User: The target is the HTH arsR-type domain-containing protein from Bacillaceae. The binder is an 85-residue minibinder.
Target sequence: MPDVYRALGDPTRRRILRMLKQGSKTQKEIVEAFDISQPAIKKHLNILLEEKIISERLKGKYRIYSLNPNSLQIAYQDMLQYIGELLDNQLVSLKDYVERGEIRDEQD
Starting binder sequence: SDKEKIDKAFKKARKAFSEALLDVITDDPTVESLKKLRKTFEKSLEYGEKILSSSPEYKKDAKIFKKLFDSIVDILISIVYILNN

Computed backbone of the complex, before any changes:
């Protein structure tokens, strides 16, 4: 399971990313746009920073957050590949069940 | 025979999913193309359930795969929405 999957699995974090599509934002601007506590927003931002989905820069005393579009594109490609692997795993599981059935039928 | 029928079903399900996935890769990804990919995966799971309708193991695996697949598609739709200008 990709770490980016866990970071992007939360709908609130996806909403934060949609806000950042409009442009770079301060933490205050992000907090003001959501009906959740400032510590909860800071926790969400830290999770996104750890996975490099967003970046942070200092402008004076303010922290400015921006999307990292290259990281999002990489995450998109990784998740597409993982979807292909899920189908392959499903088909292998189904094939294994059928082969166990054929072995039992041959014991007669 | 049943073995040949099941093998043909696997190839058909894999081909349909691969074609839908290729559409997502080769065209600019859209919310619509990702929803089509989800629908194709659901049909593949339903087809497997018809063949192995008496298998509790397959039903359990299919539910897990569907949940994971749906969650990933939701994330992909969000990424497309965010990256689209």
């Amino acid at each position: 399971m990709p770490d980016v999957y866990r970071a992007l699995g939360d709908p609130t974090r996806r909403r934060i990313l949609r806000m950042l599509k409009q442009g770079s934002k301060t933490q205050k601007e992000i907090v003001e746009a959501f009906d959740i506590s400032q510590p909860a927003i800071k926790k969400h931002l830290n999770i996104l920073l750890e996975e490099k989905i967003i970046s942070e820069r200092l402008k004076g005393k303010y922290r400015i957050y921006s999307l990292n579009p290259n990281s999002l594109q990489i995450a998109y490609q990784d998740m597409l590949q993982y979807i292909g692997e899920l189908l392959d795993n499903q088909l292998v599981s189904l094939k294994d069940y059928v082969e166990r059935g054929e072995i039992r039928d041959e014991q007669d | 025979s049943d073995k040949e029928k099941i093998d043909k079903a696997f190839k058909k399900a894999r081909k349909a999913f691969s074609e839908a996935l290729l559409d997502v890769i080769t065209d600019d990804p859209t919310v619509e193309s990702l929803k089509k990919l989800r629908k194709t995966f659901e049909k593949s799971l339903e087809y497997g359930e018809k063949i192995l309708s008496s298998s509790p193991e397959y039903k359990k695996d299919a539910k897990i795969f569907k949940k994971l697949f749906d969650s990933i598609v939701d994330i992909l739709i969000s990424i497309v929405y965010i990256l689209n200008n």
The binding verdicts here are judged from modelled structures of the interface, so structures and outcomes alike are computed, not measured. Take a first mutant with three mutations in the binder: Phe41 to Leu in helix 2, plus Tyr58 to Val and Tyr81 to Trp in helix 3. What outcome for binding would you anticipate?

Expert: Essentially no change is predicted, so the starting design remains the incumbent. Binder Phe41 packs against target Leu87, while Leu41 only grazes it. Binder Tyr58 hydrogen-bonds to target Gln90 and packs on Leu94; Val58 cannot make that bond, but it touches Leu94 and Tyr97. Trp81 stays against target Arg18, and the backbone bond to target Lys21 passes from binder residue 81 to residue 82. My inference is that the lost polar contacts are roughly offset by greasy ones, though three mutations together can't be separated.

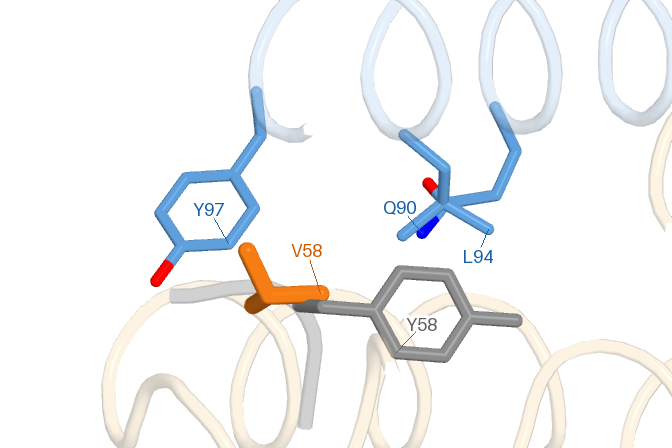
Binder mutation Tyr58 to Val, with the old side chain in gray, the new one in orange and target residues Gln90, Leu94 and Tyr97 in blue. These views use one predicted model apiece and draw its polar contacts as dashes; the text follows the consensus of the predictions, so the two can differ.

User: Next, on the starting design, Ile82 to Leu near the end of helix 3. What happens to binding of the target when the binder carries it?

Expert: Binding probably improves, and this mutant becomes the incumbent. Binder Ile82 packs on target Leu17, Arg18 and Leu67. Leu82 keeps the first two and exchanges Leu67 for Leu72. Nearby, binder Phe69 gains target Leu86, Leu76 gains Leu80, and Tyr81 gains Lys21. Leucine is as greasy as isoleucine but branches differently, so the likely benefit is a better fit in the same oily pocket rather than any new chemistry.

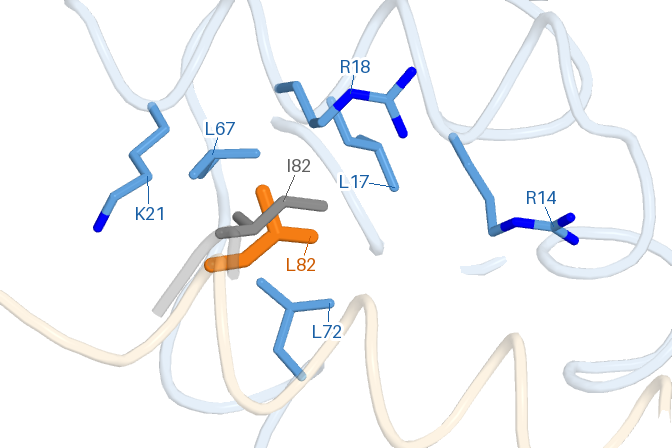
Binder mutation Ile82 to Leu, shown with target residues Arg14, Leu17, Arg18, Lys21, Leu67 and Leu72.

User: Now put Phe41 to Gln and Tyr81 to Lys into that incumbent together. Is the double mutant worse at binding the target than the incumbent?

Expert: Yes, it is predicted to be worse, and the incumbent stays. Gln41 gives up the packing of Phe41 on target Leu87 and hydrogen-bonds to target Gln90 instead. Lys81 keeps the backbone bond to target Lys21 but loses the packing that Tyr81 had on Arg18 and Lys21. A plausible reason is charge: a lysine here adds a positive group beside two positive target residues. The mutations came as a pair, however, so neither can be blamed alone.

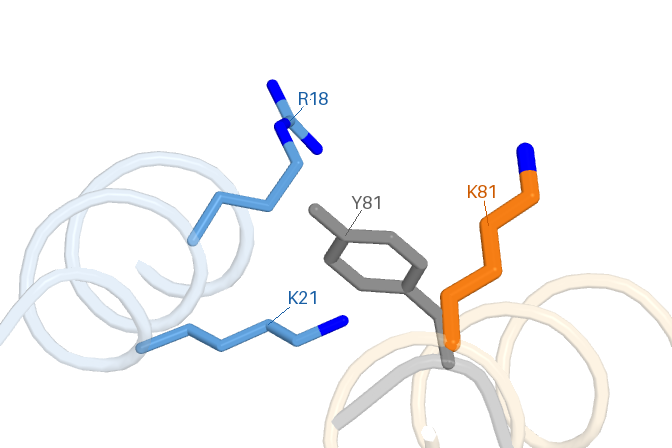
Binder mutation Tyr81 to Lys, shown with target residues Arg18 and Lys21.

User: Try position 41 again, with Phe41 to Met in helix 2, and add Asn84 to Lys in the tail after helix 3. After these mutations, is the binding to the target going down?

Expert: No, it is expected to go up instead, and the double mutant is the new incumbent. The contacts don't explain why. Met41 settles on nothing in the target, whereas Phe41 packed on target Leu87. Binder Ser44 and Leu45 also lose their contacts with target Gln90, and Leu37 loses Ile83. Residue 84 bonds to target Lys21 through its backbone both before and after, so its new side chain adds no recorded contact. The gain belongs to the pair.

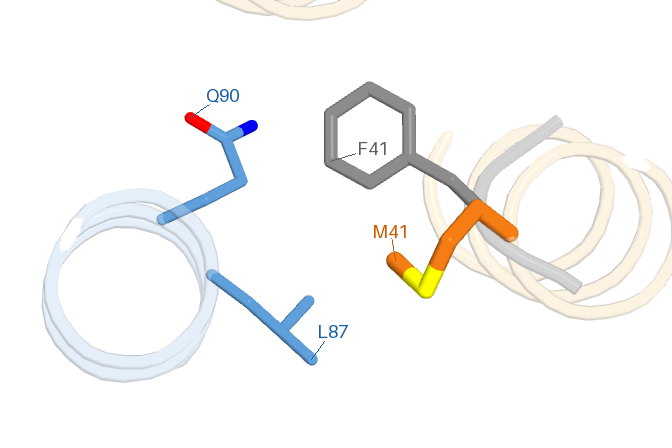
Binder mutation Phe41 to Met, shown with target residues Leu87 and Gln90.

User: From there, Ile75 to Trp in helix 3. How does it alter the way the binder recognises the target?

Expert: Recognition is predicted to worsen, by a wide margin, so the incumbent is kept. Binder Ile75 packs on target Tyr5, Leu8, Gly9 and Met79. Trp75 actually touches more: it keeps all of these but Gly9, adds Val4 and Ala75, and its side chain hydrogen-bonds to the backbone of Tyr5. The cost falls on its neighbours, because binder Ser71 and Leu68 both lose target Tyr5. Probably the indole is too bulky for this spot and crowds out contacts that matter more than the ones it brings.

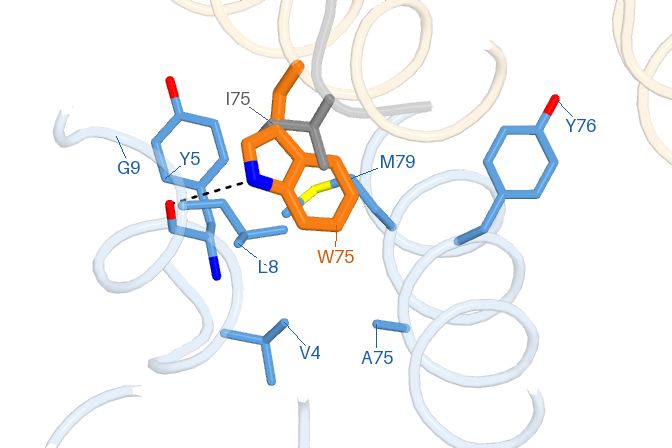
Binder mutation Ile75 to Trp, shown with target residues Val4, Tyr5, Leu8, Gly9, Ala75, Tyr76 and Met79.

User: Next come Met41 to Lys in helix 2 and Ser71 to Pro in the middle of helix 3, together. What outcome for binding would you anticipate?

Expert: A decline, and a large one by the prediction; the incumbent stands. Residue 41 has no lasting target contact as either methionine or lysine. Binder Ser71 hydrogen-bonds to target Tyr5 and packs on it, while Pro71 only packs. The whole binder also shifts, and contacts far from either mutation vanish: Ile6 with target Val98, Phe10 with Lys95, and the Glu57 backbone with Tyr97. Proline fits poorly inside a helix, which may be behind the shift, though the pairing leaves that unproven.

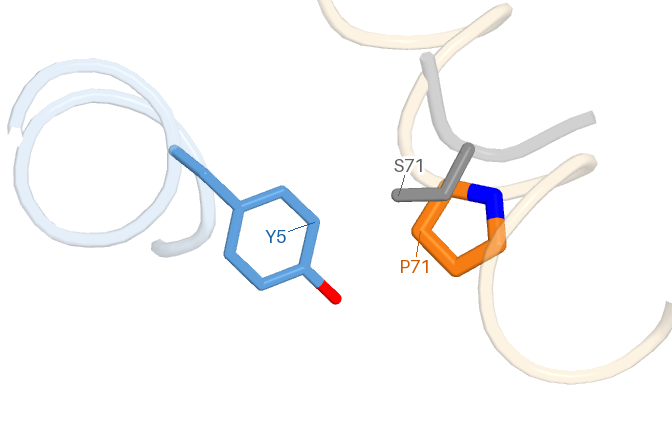
Binder mutation Ser71 to Pro, shown with target residue Tyr5.

User: A gentler mutation: Val80 to Ile, late in helix 3. What happens to binding of the target?

Expert: Binding probably deteriorates, so the incumbent holds. Binder Val80 packs on target Tyr76, and Ile80 does exactly the same. No other contact is seen to change, so the contacts don't account for the result. At most, one can suspect that the extra carbon is a little too much here.

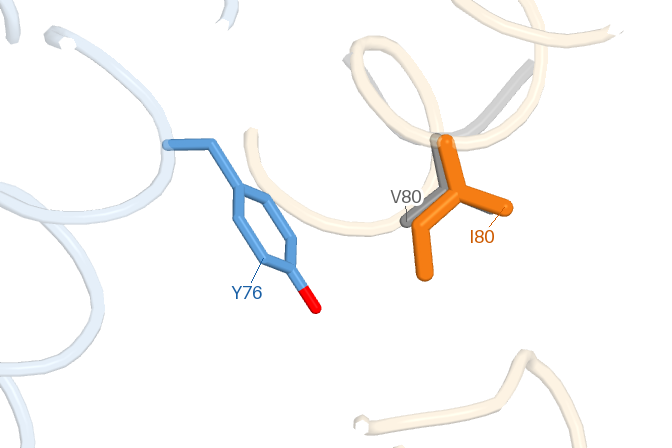
Binder mutation Val80 to Ile, shown with target residue Tyr76.

User: Leu52 to Met, in the loop between helices 2 and 3. Is this mutant worse at binding the target than the incumbent?

Expert: Yes, the model ranks it worse, and the incumbent remains. Binder Leu52 packs on target Tyr97 and Val98. Met52 holds on to Tyr97 but trades Val98 for Leu94. Elsewhere, binder Ile6 loses that same Val98, Phe10 loses Lys95, and the Glu57 backbone loses its bond to Tyr97. Both side chains are greasy, so the likelier issue is fit: methionine's longer, more flexible chain seems to serve this end of the interface less well.

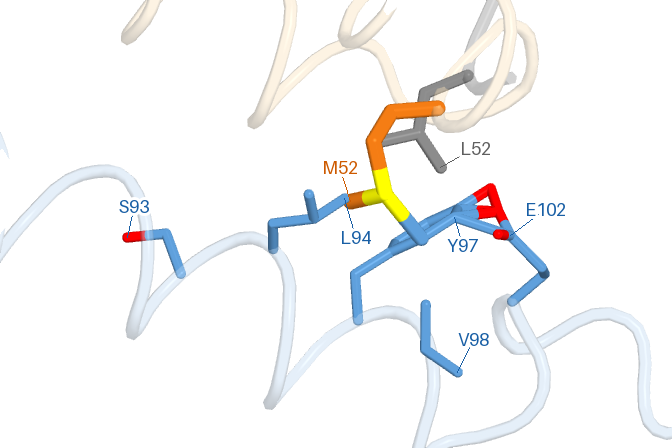
Binder mutation Leu52 to Met, shown with target residues Ser93, Leu94, Tyr97, Val98 and Glu102.

User: Phe69 to Met in the middle of helix 3. Is the binding to the target going down?

Expert: Yes, it is predicted to go down, and the incumbent is unchanged. Binder residue 69 packs on target Ile83 as phenylalanine and still does as methionine. The recorded losses are elsewhere: binder Phe10 lets go of target Lys95, and Val24 of Leu80. A reasonable inference is that the flat, rigid ring fills the space beside Ile83 better than a slim, flexible chain.

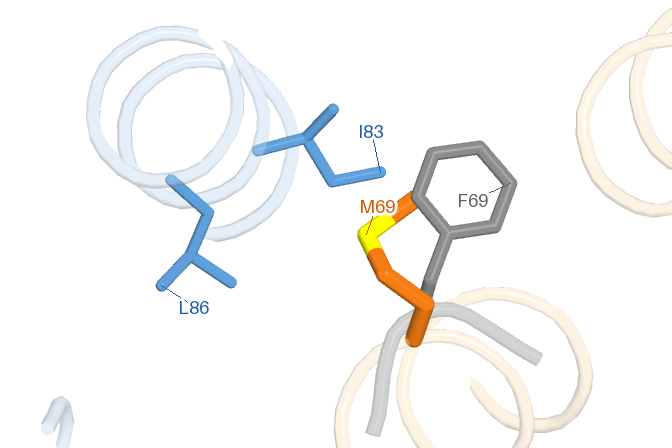
Binder mutation Phe69 to Met, shown with target residues Ile83 and Leu86.

User: Asp7 to Glu in helix 1 keeps the charge. How does it alter the way the binder recognises the target?

Expert: Recognition worsens, according to the prediction, so the incumbent stays. Binder Asp7 has no lasting contact with the target. Glu7, one carbon longer, just reaches target Glu102. Two negative groups repel, which may be why the extra reach hurts. Along the same helix, binder Ile6 loses target Val98, Phe10 loses Lys95 and Arg14 loses Leu91.

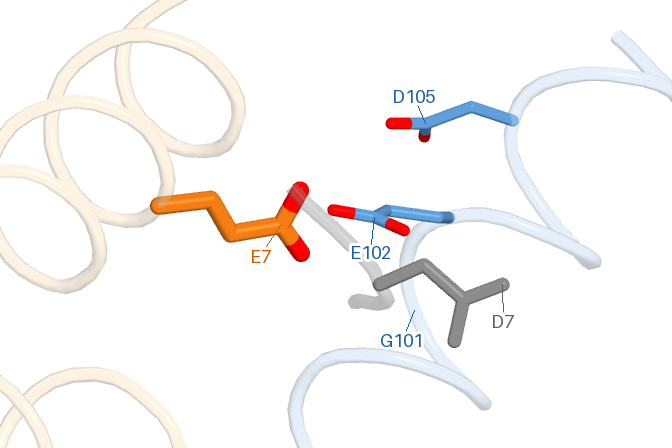
Binder mutation Asp7 to Glu, with the old binder laid onto the new pose and target residues Gly101, Glu102 and Asp105.

User: Two polar mutations at once: Leu21 to Tyr in helix 1 and Ser78 to Asp in helix 3. What outcome for binding would you anticipate?

Expert: An improvement is predicted, and the double mutant becomes the incumbent. Binder Leu21 merely brushes target Ile83 and Gly84. Tyr21 packs on Leu80 and Gly84, and its side chain hydrogen-bonds to the backbone of Leu80. Binder Ser78 hardly meets target Arg14, whereas Asp78 packs on it and forms salt bridges with Arg14 and Arg18. Opposite charges attract, so the aspartate suits this basic patch. Both mutations gain contacts, and the credit is shared.

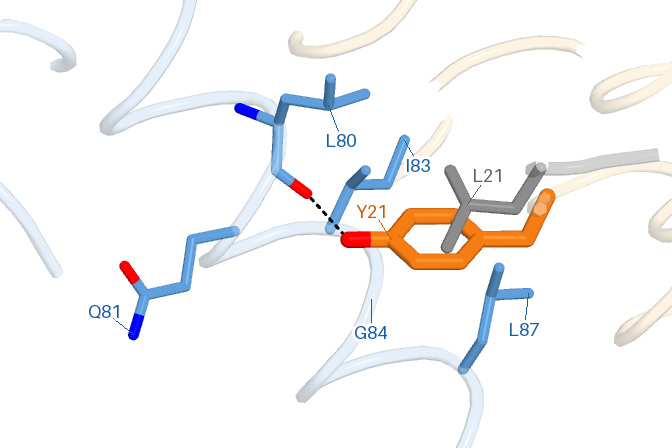
Binder mutation Leu21 to Tyr, shown with target residues Leu80, Gln81, Ile83, Gly84 and Leu87.

User: Now three mutations in helix 3: Phe65 to Leu, Ser71 to Glu and Ile79 to Leu. What happens to binding of the target when the binder carries them all?

Expert: Binding probably improves, and the triple mutant is the new incumbent. Leu65 keeps target Leu86 and Gln90 but gives up the Leu87 contact of Phe65. Glu71 keeps the hydrogen bond to target Tyr5 and loses the packing. Leu79 keeps Tyr76, gains Leu8, and drops Leu72 and Ala75. Around them, binder Phe17 gains target Gln90, while Tyr21 and Met41 gain Leu87; binder Leu68, Val80 and Leu83 each lose a contact. With gains and losses this mixed, the contacts don't show which mutation helps.

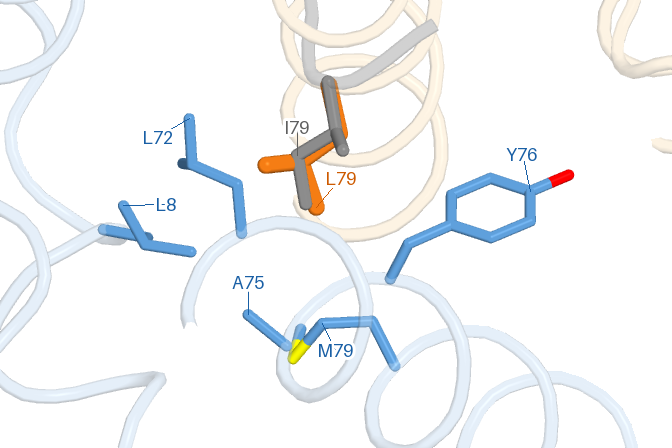
Binder mutation Ile79 to Leu, shown with target residues Leu8, Leu72, Ala75, Tyr76 and Met79.

User: On that incumbent, Glu57 to Lys at the start of helix 3 and Glu71 to Pro further along it. Is the double mutant worse at binding the target?

Expert: Yes, it is predicted to be far worse, and the incumbent stays. Lys57 still packs on target Tyr97, but the bond from the residue 57 backbone to Tyr97 is gone. Pro71 packs on target Tyr5 without the hydrogen bond Glu71 made. Binder Ser44 also loses its hydrogen bonds to target Gln90, and Phe17 its contact there. Proline inside a helix is again a likely suspect, yet the charge reversal at 57 came with it, so the blame can't be divided.

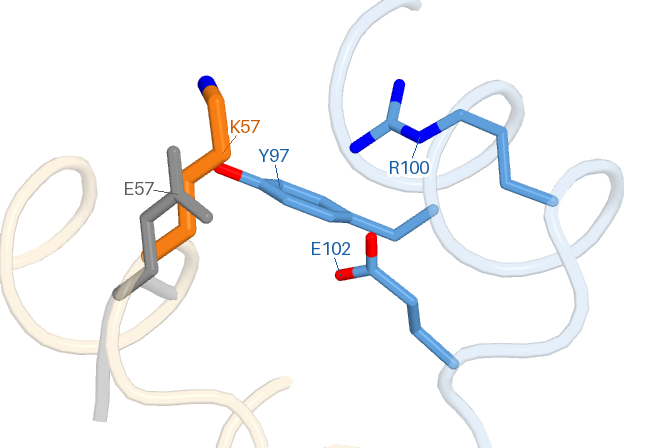
Binder mutation Glu57 to Lys, shown with target residues Tyr97, Arg100 and Glu102.

User: Phe10 to Tyr in helix 1 adds only a hydroxyl. After it, is the binding to the target going down?

Expert: Yes, it is expected to go down, so the incumbent holds. Tyr10 keeps the packing of Phe10 on target Lys95 and adds Leu91, and binder Arg14 gains a salt bridge with target Asp88. Against that, binder Phe17 loses target Gln90, and Tyr21 and Leu37 both lose Leu87. The new hydroxyl has no hydrogen bond to the target in the model, so it may simply put a polar group where a greasy one does better.

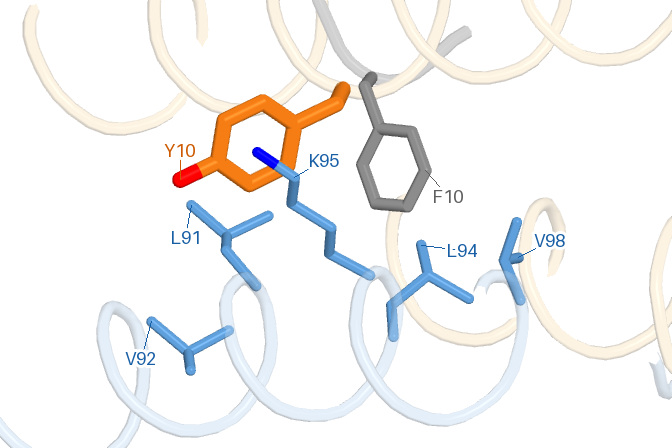
Binder mutation Phe10 to Tyr, shown with target residues Leu91, Val92, Leu94, Lys95 and Val98.

User: Ile72 to Thr, in the middle of helix 3. How does it alter the way the binder recognises the target?

Expert: Recognition improves in the prediction, and this mutant becomes the incumbent. Binder Ile72 packs on target Tyr5, Met79, Tyr82 and Ile83; Thr72 keeps all but Tyr5. Nearby, binder Tyr21 gains target Ile83 and Leu65 gains Asn89, while the backbones of binder Ile51 and target Arg104 form a hydrogen bond. Threonine is smaller than isoleucine, so it may relieve crowding and let the surroundings settle closer.

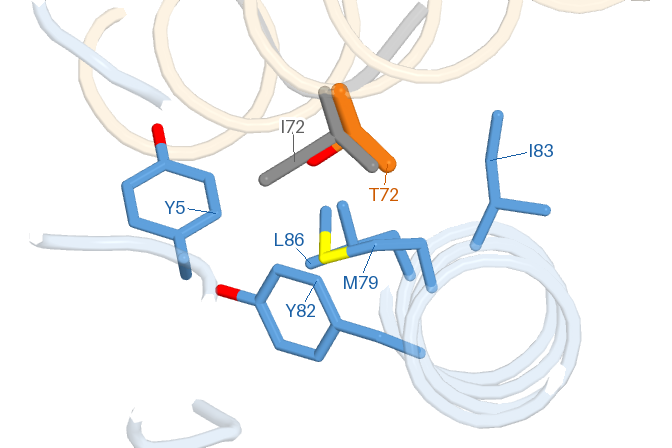
Binder mutation Ile72 to Thr, shown with target residues Tyr5, Met79, Tyr82, Ile83 and Leu86.

User: Then go the other way in size at the same position: Thr72 to Trp. What outcome for binding would you anticipate?

Expert: A decline, predicted to be large, and the incumbent remains. Trp72 packs on target Tyr5, Met79, Tyr82 and Leu86, losing only the Ile83 that Thr72 touched. But binder Ser44 loses its hydrogen bonds to target Gln90, and the backbone bond between binder Ile51 and target Arg104 disappears. The large ring system probably wedges into a space that suits a small side chain.

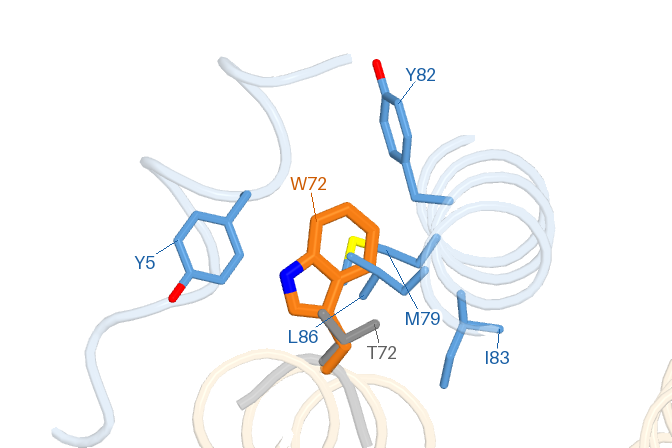
Binder mutation Thr72 to Trp, shown with target residues Tyr5, Met79, Tyr82, Ile83 and Leu86.

User: Finally, Phe69 to Trp and Leu82 to Phe, both in helix 3. What happens to binding of the target?

Expert: Binding probably deteriorates, and severely, so the incumbent is kept. Trp69 packs on the same target residues as Phe69: Ile83, Leu86 and Leu87. Phe82 keeps target Leu17, Leu72 and the backbone bond to Lys21, and adds Arg18. The losses are in helix 1, where binder Phe10 gives up target Lys95 and Phe17 gives up Gln90 and Leu91. Too much bulk in helix 3 could be pushing helix 1 away, but the pair leaves open which mutation does it.

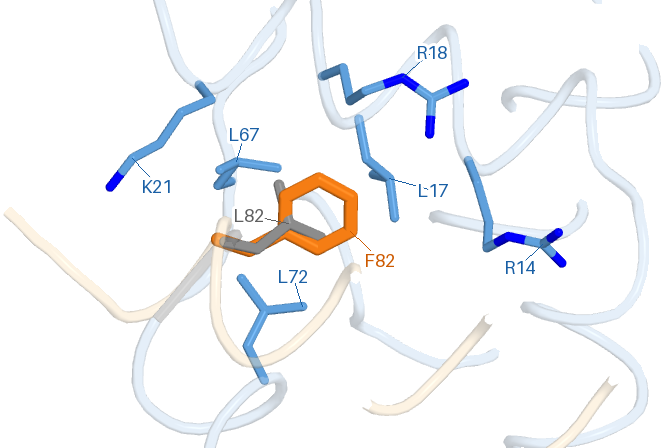
Binder mutation Leu82 to Phe, shown with target residues Arg14, Leu17, Arg18, Lys21, Leu67 and Leu72.

User: So which design ends up as the best?

Expert: The mutant that brought in Thr72. It is predicted to bind far better than the starting design, and its modelled interface is a confident one. It differs from the start by Leu21 to Tyr, Phe41 to Met, Phe65 to Leu, Ser71 to Glu, Ile72 to Thr, Ser78 to Asp, Ile79 to Leu, Ile82 to Leu and Asn84 to Lys.
Final binder sequence: SDKEKIDKAFKKARKAFSEAYLDVITDDPTVESLKKLRKTMEKSLEYGEKILSSSPEYKKDAKILKKLFDETVDILIDLVYLLKN

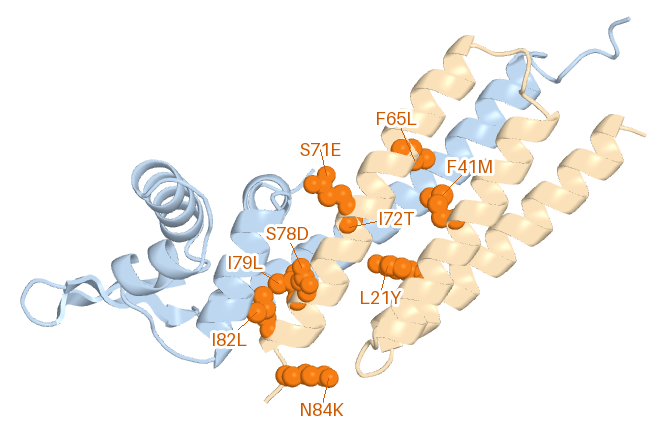
The whole final complex, with the target in pale blue, the binder in pale orange and the side chains that differ from the start as orange spheres.

User: What does this target want from a binder?

Expert: The predictions favor a greasy helix 3 of well-judged size. Binder Phe69 sits on target Ile83, Leu86 and Leu87; methionine there is predicted to be worse, and tryptophan fell in a losing pair. Ile75, facing target Tyr5 and Leu8, should not become tryptophan. Position 72 prefers threonine to isoleucine, and tryptophan is far worse. Position 82 favors leucine over isoleucine against target Leu17 and Leu72, and position 80 favors valine over isoleucine.

At the edges, keep Phe10 and Leu52 greasy and unaltered, since even close relatives are predicted to lose ground. Asp7 is better left short, away from target Glu102.

Polar groups pay where they have a partner. Asp78 faces target Arg14 and Arg18, and Tyr21 reaches the backbone of Leu80, though those two share their credit. By the same logic, a lysine at 81, near target Arg18 and Lys21, looks unwise, but it was tried only alongside another mutation. Position 71 works as serine or glutamate, both bonding to target Tyr5; proline there appeared in two mutants, both far worse, each time with a partner mutation.

Position 41 is less clear: methionine came with a gain and glutamine and lysine with losses, always in company. Above all, more contacts for one side chain do not guarantee a better prediction if its neighbours lose theirs.